The target, a predicted 3'-5' exonuclease PolB-like domain-containing protein from Cytophagales (possibly one domain of it): MEALKDILFLDIETVSATGSYTDLDERLKTLWSRKASFLKKGEDITEEELYFQRAGIYAEFGKVVTIGLGYFHVEEGKPSFRVKALYDHDEKALLEKFNTILIKMGSENLRLCAHNGREFDFPYLSRRMLIHGISLPSALDLSGKKPWEVNHLDTMDMWKFGDWKHYTSLDLLAAIFNIDSSKSDMNGGDVNKVYYHTEDLEKIASYCVRDVIVTARVFLKLKNISLNELEVITTPPN

The starting design, a 69-residue minibinder: SLLDYLDPEDREFYRAVEAGEMNPEDTADIMSGIISAAKAKGATLTDEDIDVAHRAGMIIQEIRIATGQ

In silico complex, binder last:
């Protein structure tokens, strides 16, 4: 139980900053076109199509639409995992809510945990917050720190055991540990289409919550922690 | 393997990244394009190819999109 204290599990869902390349201002269009010229290397794909497919990966051309958050709680000796999604079409409002939660949790002592979060989720959040002029909480103030100075947890890194070339998907880890992760009719490649074409942000939020729960269950296996009858409690978004 | 699908210039680029001899500016984007072109020819990346792509500065999410995973 002490090993689970002060850990915030998270997952983010990102989309292209606009629904179409043509909605970018002219300076960003030029910068995207330069990047796209390298990315497409002779493929029969337009820079407009490539923007829709790939821009959400890059904090400079994408945005966050969902943040899944979860933590372990003990009440009367009984453990539970509490999880919710923050989601909003207004990224600044979303990131301000997230920042408020980090501050209230005592950002200085907090350890974030995500699958490949050190490379993707944590830098992405930091970059988008700065783009909106939001001051970084200490948990995300990682600029200039060496990898060993960062106290956050990464389930991809935890599975390496010194084999630094060993990259394992969350889904594969879940499968190996017999953790159910196959209930969604959506995958990560679908997020932009679901956001812009289907306009179903709640579906994206549900997918995100599922991945936070899976990440937490994988974490327990990686630490060899057995929790009898763990109750998963999904709370309404704020 | 990715190397089996590369023309000589791309193979030289790959080898330079593998050896740590590349300038990081644009290296990740160039590698992403190389991977996409090789995949269009039927390539499948090995663990070593994924590591070279990562050394080029590609993040794992980016590598997955380029490989269709």

The site had a basic side and a more mixed one. The binder's second helix lay against target R34, K35, F38, L39 and K41, and reached target R54. Its third and fourth helices met target I57, Y58, N116, E119, F120, K165 and Y167. All structures and changes in binding described here were predicted, and none was measured.

## Mutant 1: position 54

H54->Y ranked far worse than the starting design. The histidine, in the third helix, had hydrogen-bonded to target E119 and Y167 and rested against the Y167 ring. The mutant could not be placed reliably on the target, but a larger ring may have been unable to reproduce that geometry.

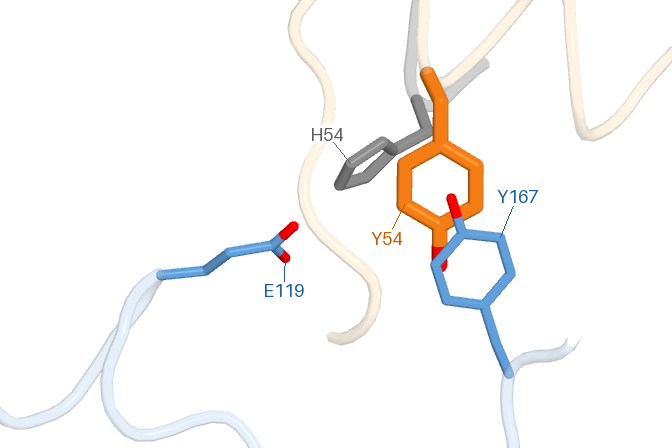
H54->Y beside target E119 and Y167, with the old side chain gray, the new one orange and the target's residues blue. These views use one predicted model apiece and draw its polar contacts as dashes; some don't hold up in repeat predictions, and the text doesn't count them.

## Mutant 2: positions 30 and 62

Together, I30->V and E62->Q made a much poorer predicted binder. Binder I30 had packed on target F38, while E62, in the fourth helix, had formed a salt bridge with target R54 and a hydrogen bond to Y58. Valine offers less nonpolar surface and glutamine has no charge. Either could have mattered, and no dependable model of the complex emerged.

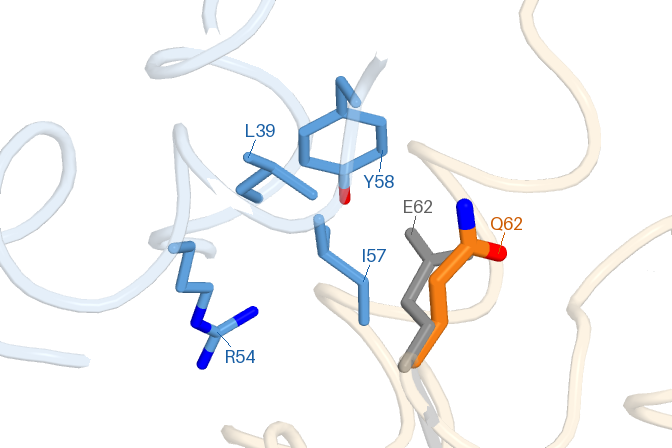
E62->Q with target L39, R54, I57 and Y58.

## Mutant 3: positions 34 and 62

I34->Y with E62->D was predicted to destabilize the complex severely. Binder I34 had lain against target K41. Aspartate kept the charge at 62 but shortened its reach toward target R54 and Y58. The binding mode became uncertain, and the shorter acid could not be separated from the bulkier ring as the cause.

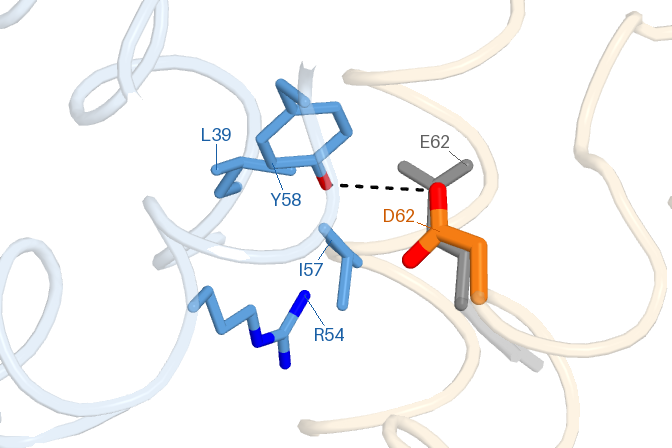
E62->D with target L39, R54, I57 and Y58.

## Mutant 4: position 54

H54->R ranked about level with the starting design and was not kept. Arginine preserved the hydrogen bond and packing with target Y167 and made a salt bridge with E119. It also brought positive charge near target K160, which may have offset the gain. A flexible hydrogen-bond donor seemed to fit where tyrosine had not.

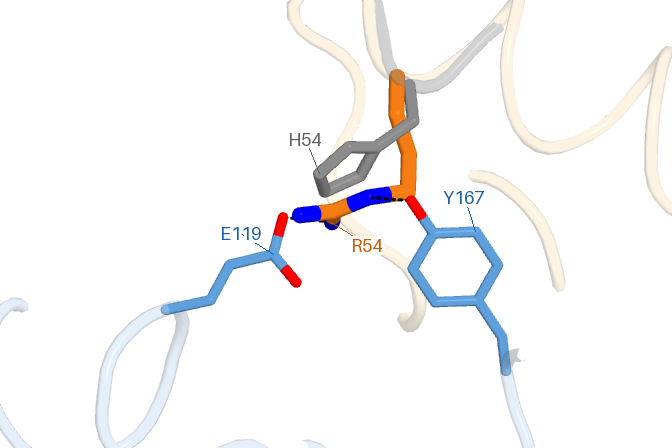
H54->R beside target E119 and Y167.

## Mutant 5: position 29

D29->N gave a poorer predicted binder. This second-helix aspartate had sat against target K35, F38 and L39, forming a salt bridge with the lysine. Asparagine is nearly the same size but neutral, so the charge was probably what counted, although the mutant's own contacts could not be read with confidence.

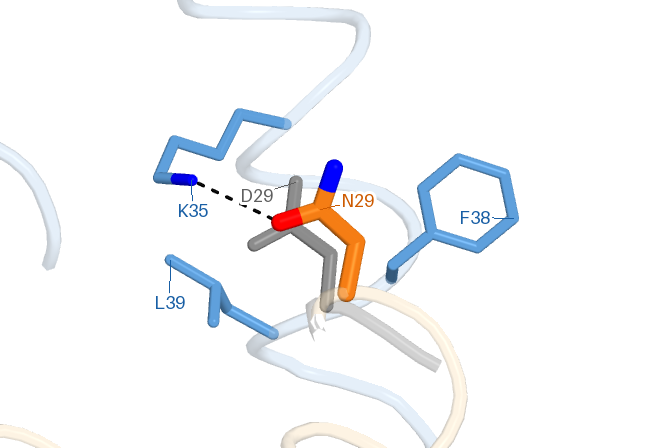
D29->N among target K35, F38 and L39.

## Mutant 6: position 61

Q61->N left the ranking essentially unchanged and was set aside. The shorter amide, in the fourth helix, lost the hydrogen bond to target N116 but still packed on F120. That hydrogen bond apparently contributed little.

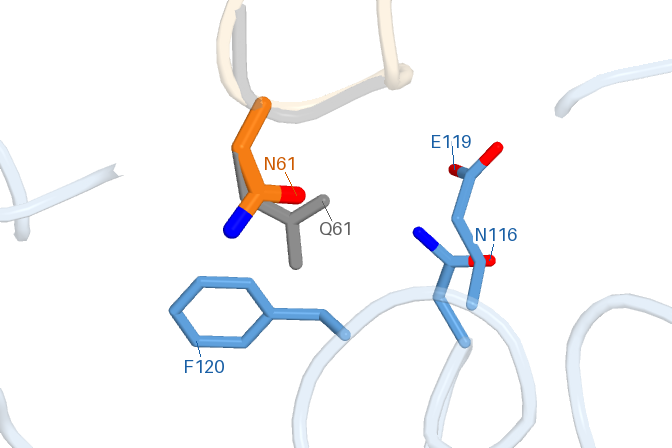
Q61->N near target N116, E119 and F120.

## Mutant 7: positions 29, 62 and 65

The combination of D29->K, E62->R and I65->K ranked far worse. It reversed the charges that had paired with target K35 and R54, and put a lysine where isoleucine had packed on target R54 and I57. No trustworthy complex was obtained. Repulsion from this basic surface was a likely reason, though no one substitution could be singled out.

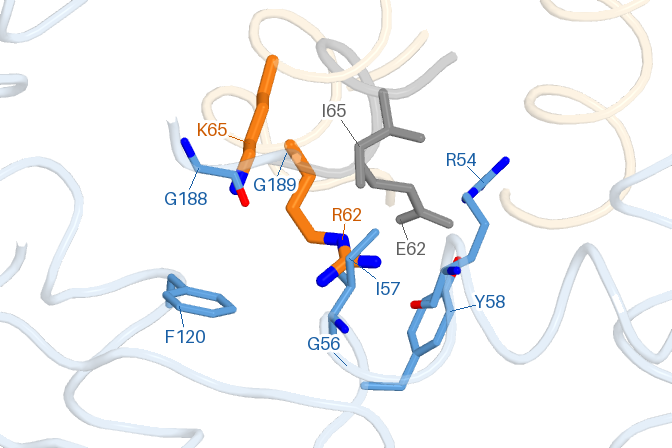
E62->R and I65->K laid onto the earlier design's pose, with target residues including R54, I57, Y58 and F120.

## Mutant 8: positions 26, 33 and 55

D26->Q, G33->A and R55->K were together predicted to destabilize the complex. Binder D26 had paired with target R34 and packed on F38, and G33 had only grazed target F38, L39 and K41. Binder R55 had sat near the like-charged target K165, a problem lysine would not relieve. The lost salt bridge or the added methyl may have hurt, but the placement was too uncertain to tell.

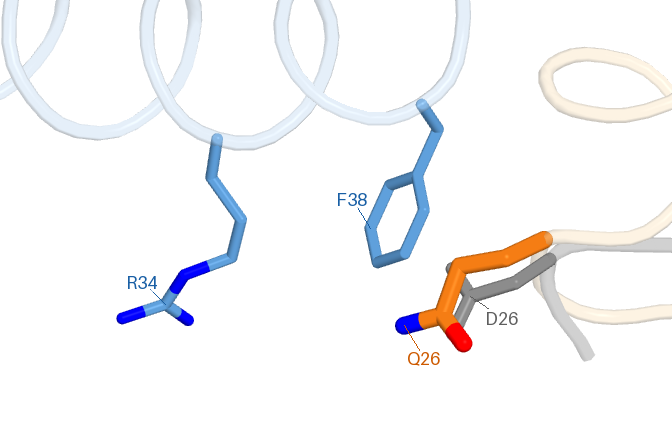
D26->Q beside target R34 and F38.

## Mutant 9: positions 33 and 34

With G33->M and I34->Q, the design became a far poorer predicted binder. Methionine needed room near target F38, L39 and K41 that glycine had not, and glutamine replaced the nonpolar side chain lying on target K41. Crowding and lost packing were both plausible, with no reliable structure to distinguish them.

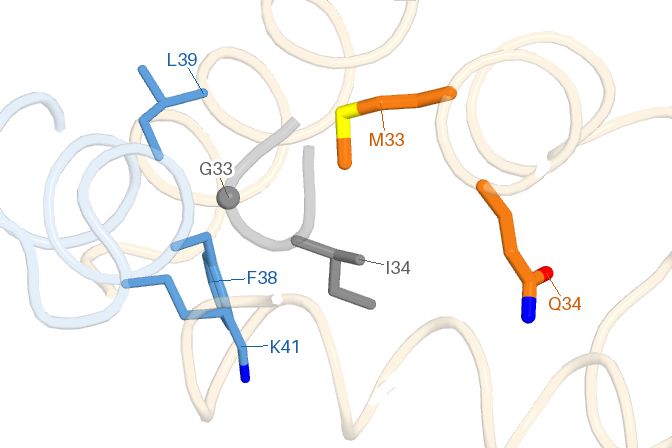
G33->M and I34->Q laid onto the earlier design's pose, with target F38, L39 and K41.

## Mutant 10: positions 29, 37 and 64

D29->Y, A37->Q and R64->M ranked much worse. The acid facing target K35 was again gone. Binder A37, which had only brushed target K41 and E43, became larger, and R64, which had rested on target S169, lost its charge. The complex was poorly defined, and the result agreed with mutant 5 without isolating position 29.

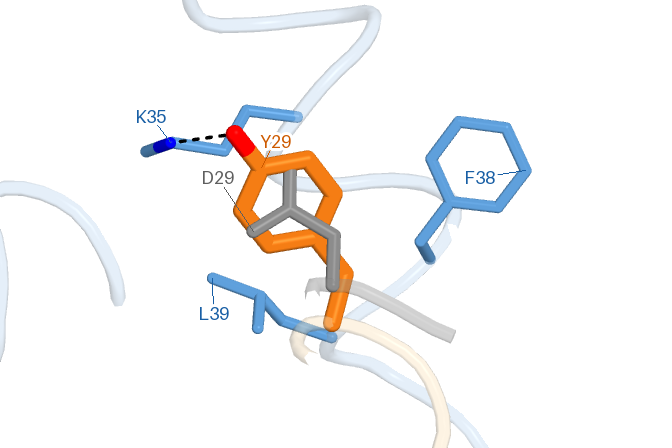
D29->Y among target K35, F38 and L39.

## Mutant 11: positions 54, 61 and 65

H54->R, Q61->L and I65->Y were predicted to stabilize the complex, and this became the best design so far. Binder R54 again paired with target E119 and held Y167, this time without closely approaching K160. Leucine gave up the hydrogen bond to target N116 but offered F120 a wholly nonpolar partner. Tyrosine kept the packing on target R54 and I57 and extended to Q53, with which it formed a hydrogen bond.

Elsewhere, binder A37 settled against target K41, and I59 lost contact with target F120. Since H54->R alone had been neutral, the gain probably involved the fourth-helix substitutions, separately or in combination with it.

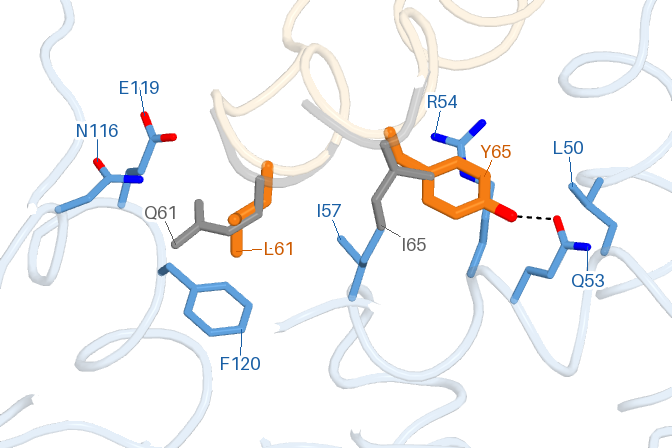
I65->Y and Q61->L with target residues including Q53, R54, I57, N116 and F120.

## Mutant 12: positions 32, 41 and 69

S32->D, K41->R and Q69->N ranked far below the best design so far. Binder S32, in the second helix, had hydrogen-bonded to target R54, whereas the binder's own K41 and terminal Q69 had no persistent contact with the target. An acid near an arginine looks favorable, so the old contacts did not explain the loss, and the new ones could not be established.

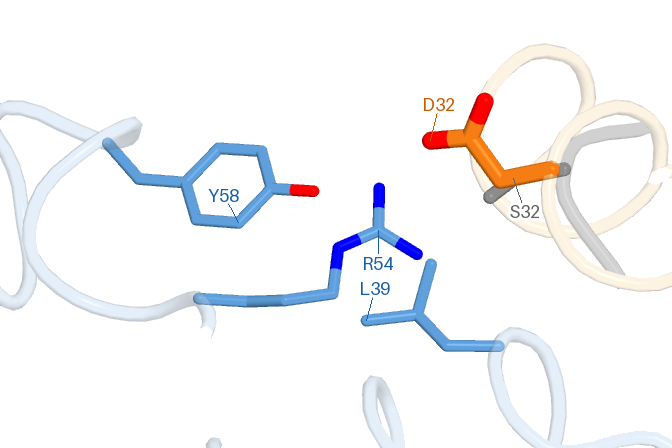
S32->D laid onto the earlier design's pose, with target L39, R54 and Y58.

## Mutant 13: positions 54, 64 and 65

R54->W, R64->H and Y65->Q were predicted to destabilize the complex greatly. Tryptophan could not form a salt bridge with target E119, histidine shortened the side chain on target S169, and glutamine removed the ring lying over target Q53, R54 and I57. The binder found no convincing placement. The result echoed the tyrosine at binder position 54, but any of these substitutions could have contributed.

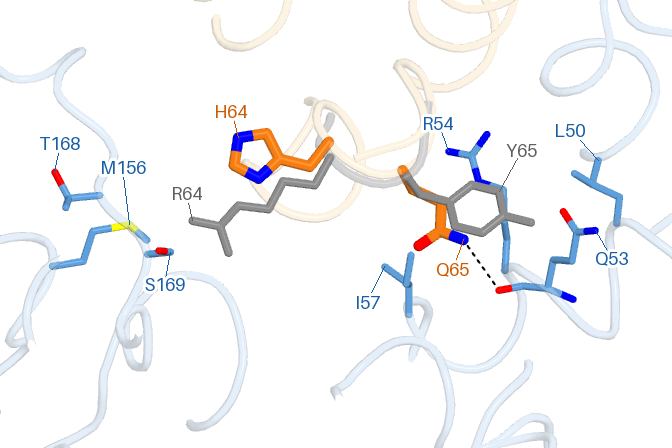
Y65->Q and R64->H with target residues including Q53, R54, I57 and S169.

## Mutant 14: positions 32 and 59

S32->D with I59->T produced a better predicted binder, and both were carried forward. Aspartate turned the hydrogen bond with target R54 into a salt bridge and also packed on L39. Threonine, in the loop before the fourth helix, kept the contact with target E119, perhaps as a more suitable polar neighbor for that acid. The salt bridge was an attractive explanation, but neither substitution was tested alone. S32->D had also been in mutant 12, so its effect evidently depended on, or was outweighed by, what accompanied it.

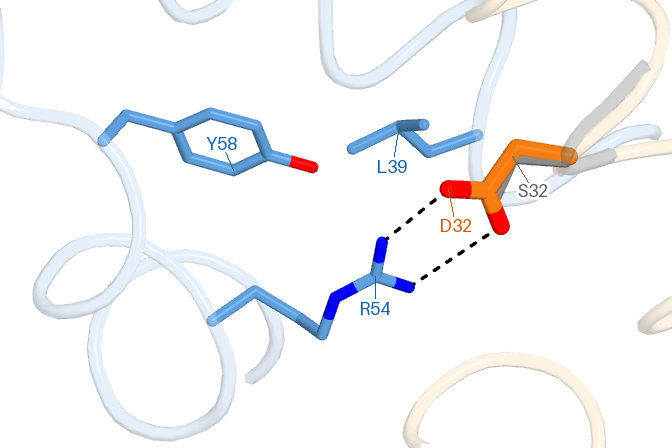
S32->D with target L39, R54 and Y58.

## Mutant 15: position 24

P24->D ranked better and was added to the best design so far. Neither residue, in the loop before the second helix, made lasting contact with the target. The only contact gained put binder R55 near target K165 again, which did not explain the improvement. Aspartate might have favored the start of the helix, or added long-range attraction to the basic surface.

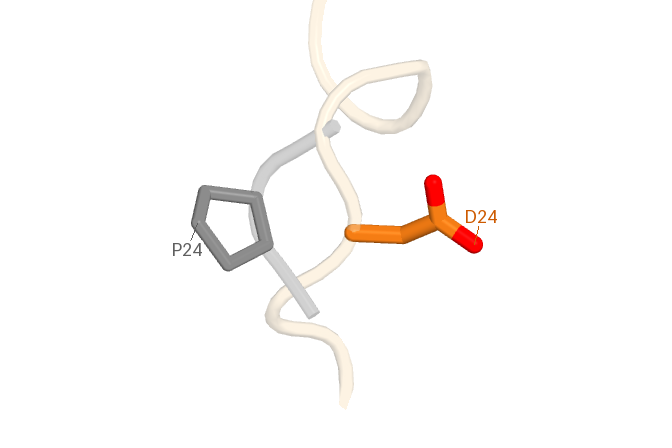
P24->D, with no target residue close enough to be drawn.

## Mutant 16: positions 29, 37 and 60

D29->W, A37->N and I60->Y yielded a much poorer predicted binder. Tryptophan spread over target W32, K35, F38, L39 and Y58 but gave up the salt bridge with K35. Position 37 moved from target E43 to K41. Tyrosine kept the backbone hydrogen bond to target E119 and the packing on Y167, and also reached N116 and M156, while binder S36 gained a hydrogen bond to target R54. Broader contact was not enough, plausibly because the charge at 29 was missing or the large rings fitted badly.

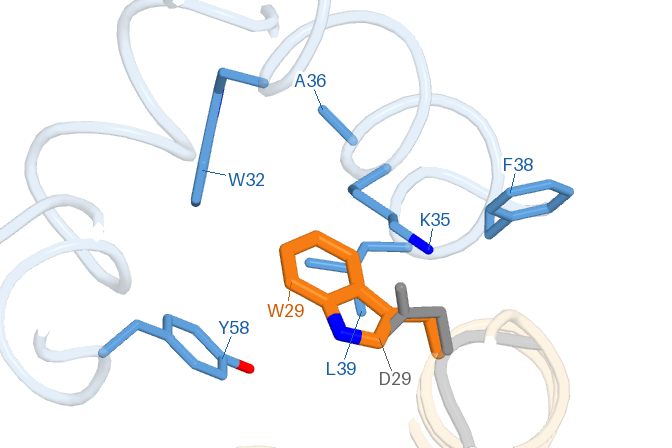
D29->W with target residues including W32, K35, F38, L39 and Y58.

## Mutant 17: positions 26 and 30

The pair D26->I and I30->F ranked worse. Isoleucine still packed on target F38 but could not form the salt bridge with R34. Phenylalanine only skimmed target F38 and K41, where I30 had packed properly on F38. Binder I34 also came away from target K41, and R55 from target K165, suggesting a shift in how the binder sat.

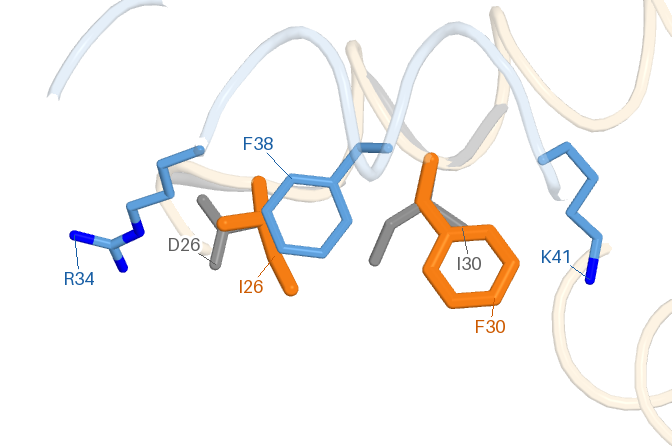
D26->I and I30->F with target R34, F38 and K41.

## Mutant 18: position 34

I34->Q alone was predicted to destabilize the complex. Glutamine made only glancing contact with target K41, whose aliphatic stem probably preferred isoleucine. Farther away, binder R54 lost its packing on target Y167, and R55 drew back from target K165. This substitution may therefore have contributed to the loss in mutant 9.

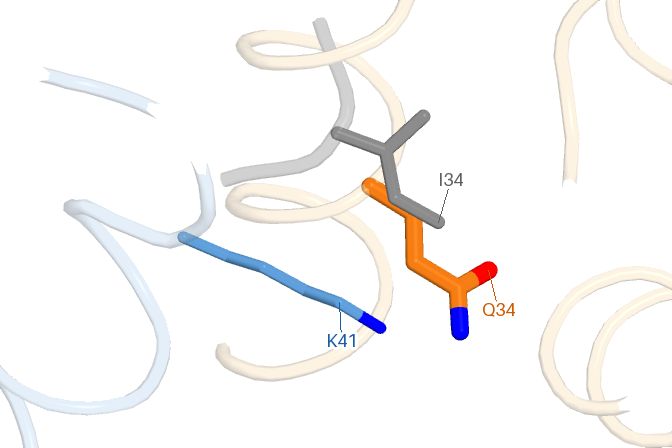
I34->Q beside target K41.

## The final design

The best design overall was mutant 15: SLLDYLDPEDREFYRAVEAGEMNDEDTADIMDGIISAAKAKGATLTDEDIDVARRAGMTILEIRYATGQ

It carried P24->D, S32->D, H54->R, I59->T, Q61->L and I65->Y, ranked far better than the start, and had a confidently predicted interface. In that model, binder D32 paired with target R54 while E62 held only target Y58. Binder Y65 packed on target R54 and I57 without its earlier hydrogen bond to Q53.

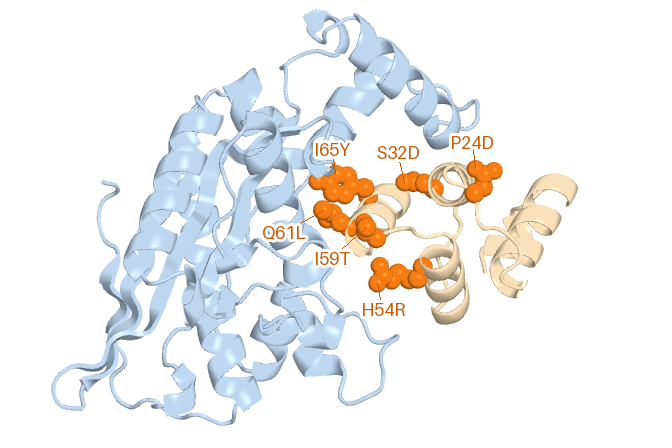
The whole final complex, with the target pale blue, the binder pale orange and the side chains that differ from the start as orange spheres.

## What this target wants

The predictions favored acids facing the target's basic residues: binder D26 at R34, D29 at K35 and D32 at R54, supported by binder D10 at K41 and D51 at K165. The evidence was most direct for D29, where even asparagine ranked worse. Alongside these acids, they favored keeping isoleucine at binder positions 30 and 34, against target F38 and K41.

Across the site, the preferred arrangement had arginine at binder position 54 bridging target E119 and Y167, although histidine did about as well in the starting design. Binder I60 contacted the same target residues, L61 covered target I57 and F120, Y65 lay on target R54 and I57, and E62 held target Y58. The more distant D24 also helped predicted binding.

The predictions argued against neutralizing or reversing the interface acids, placing a large aromatic at binder position 54, or putting glutamine at 34. Changing E62 or enlarging G33 also accompanied losses, though only ever alongside other substitutions.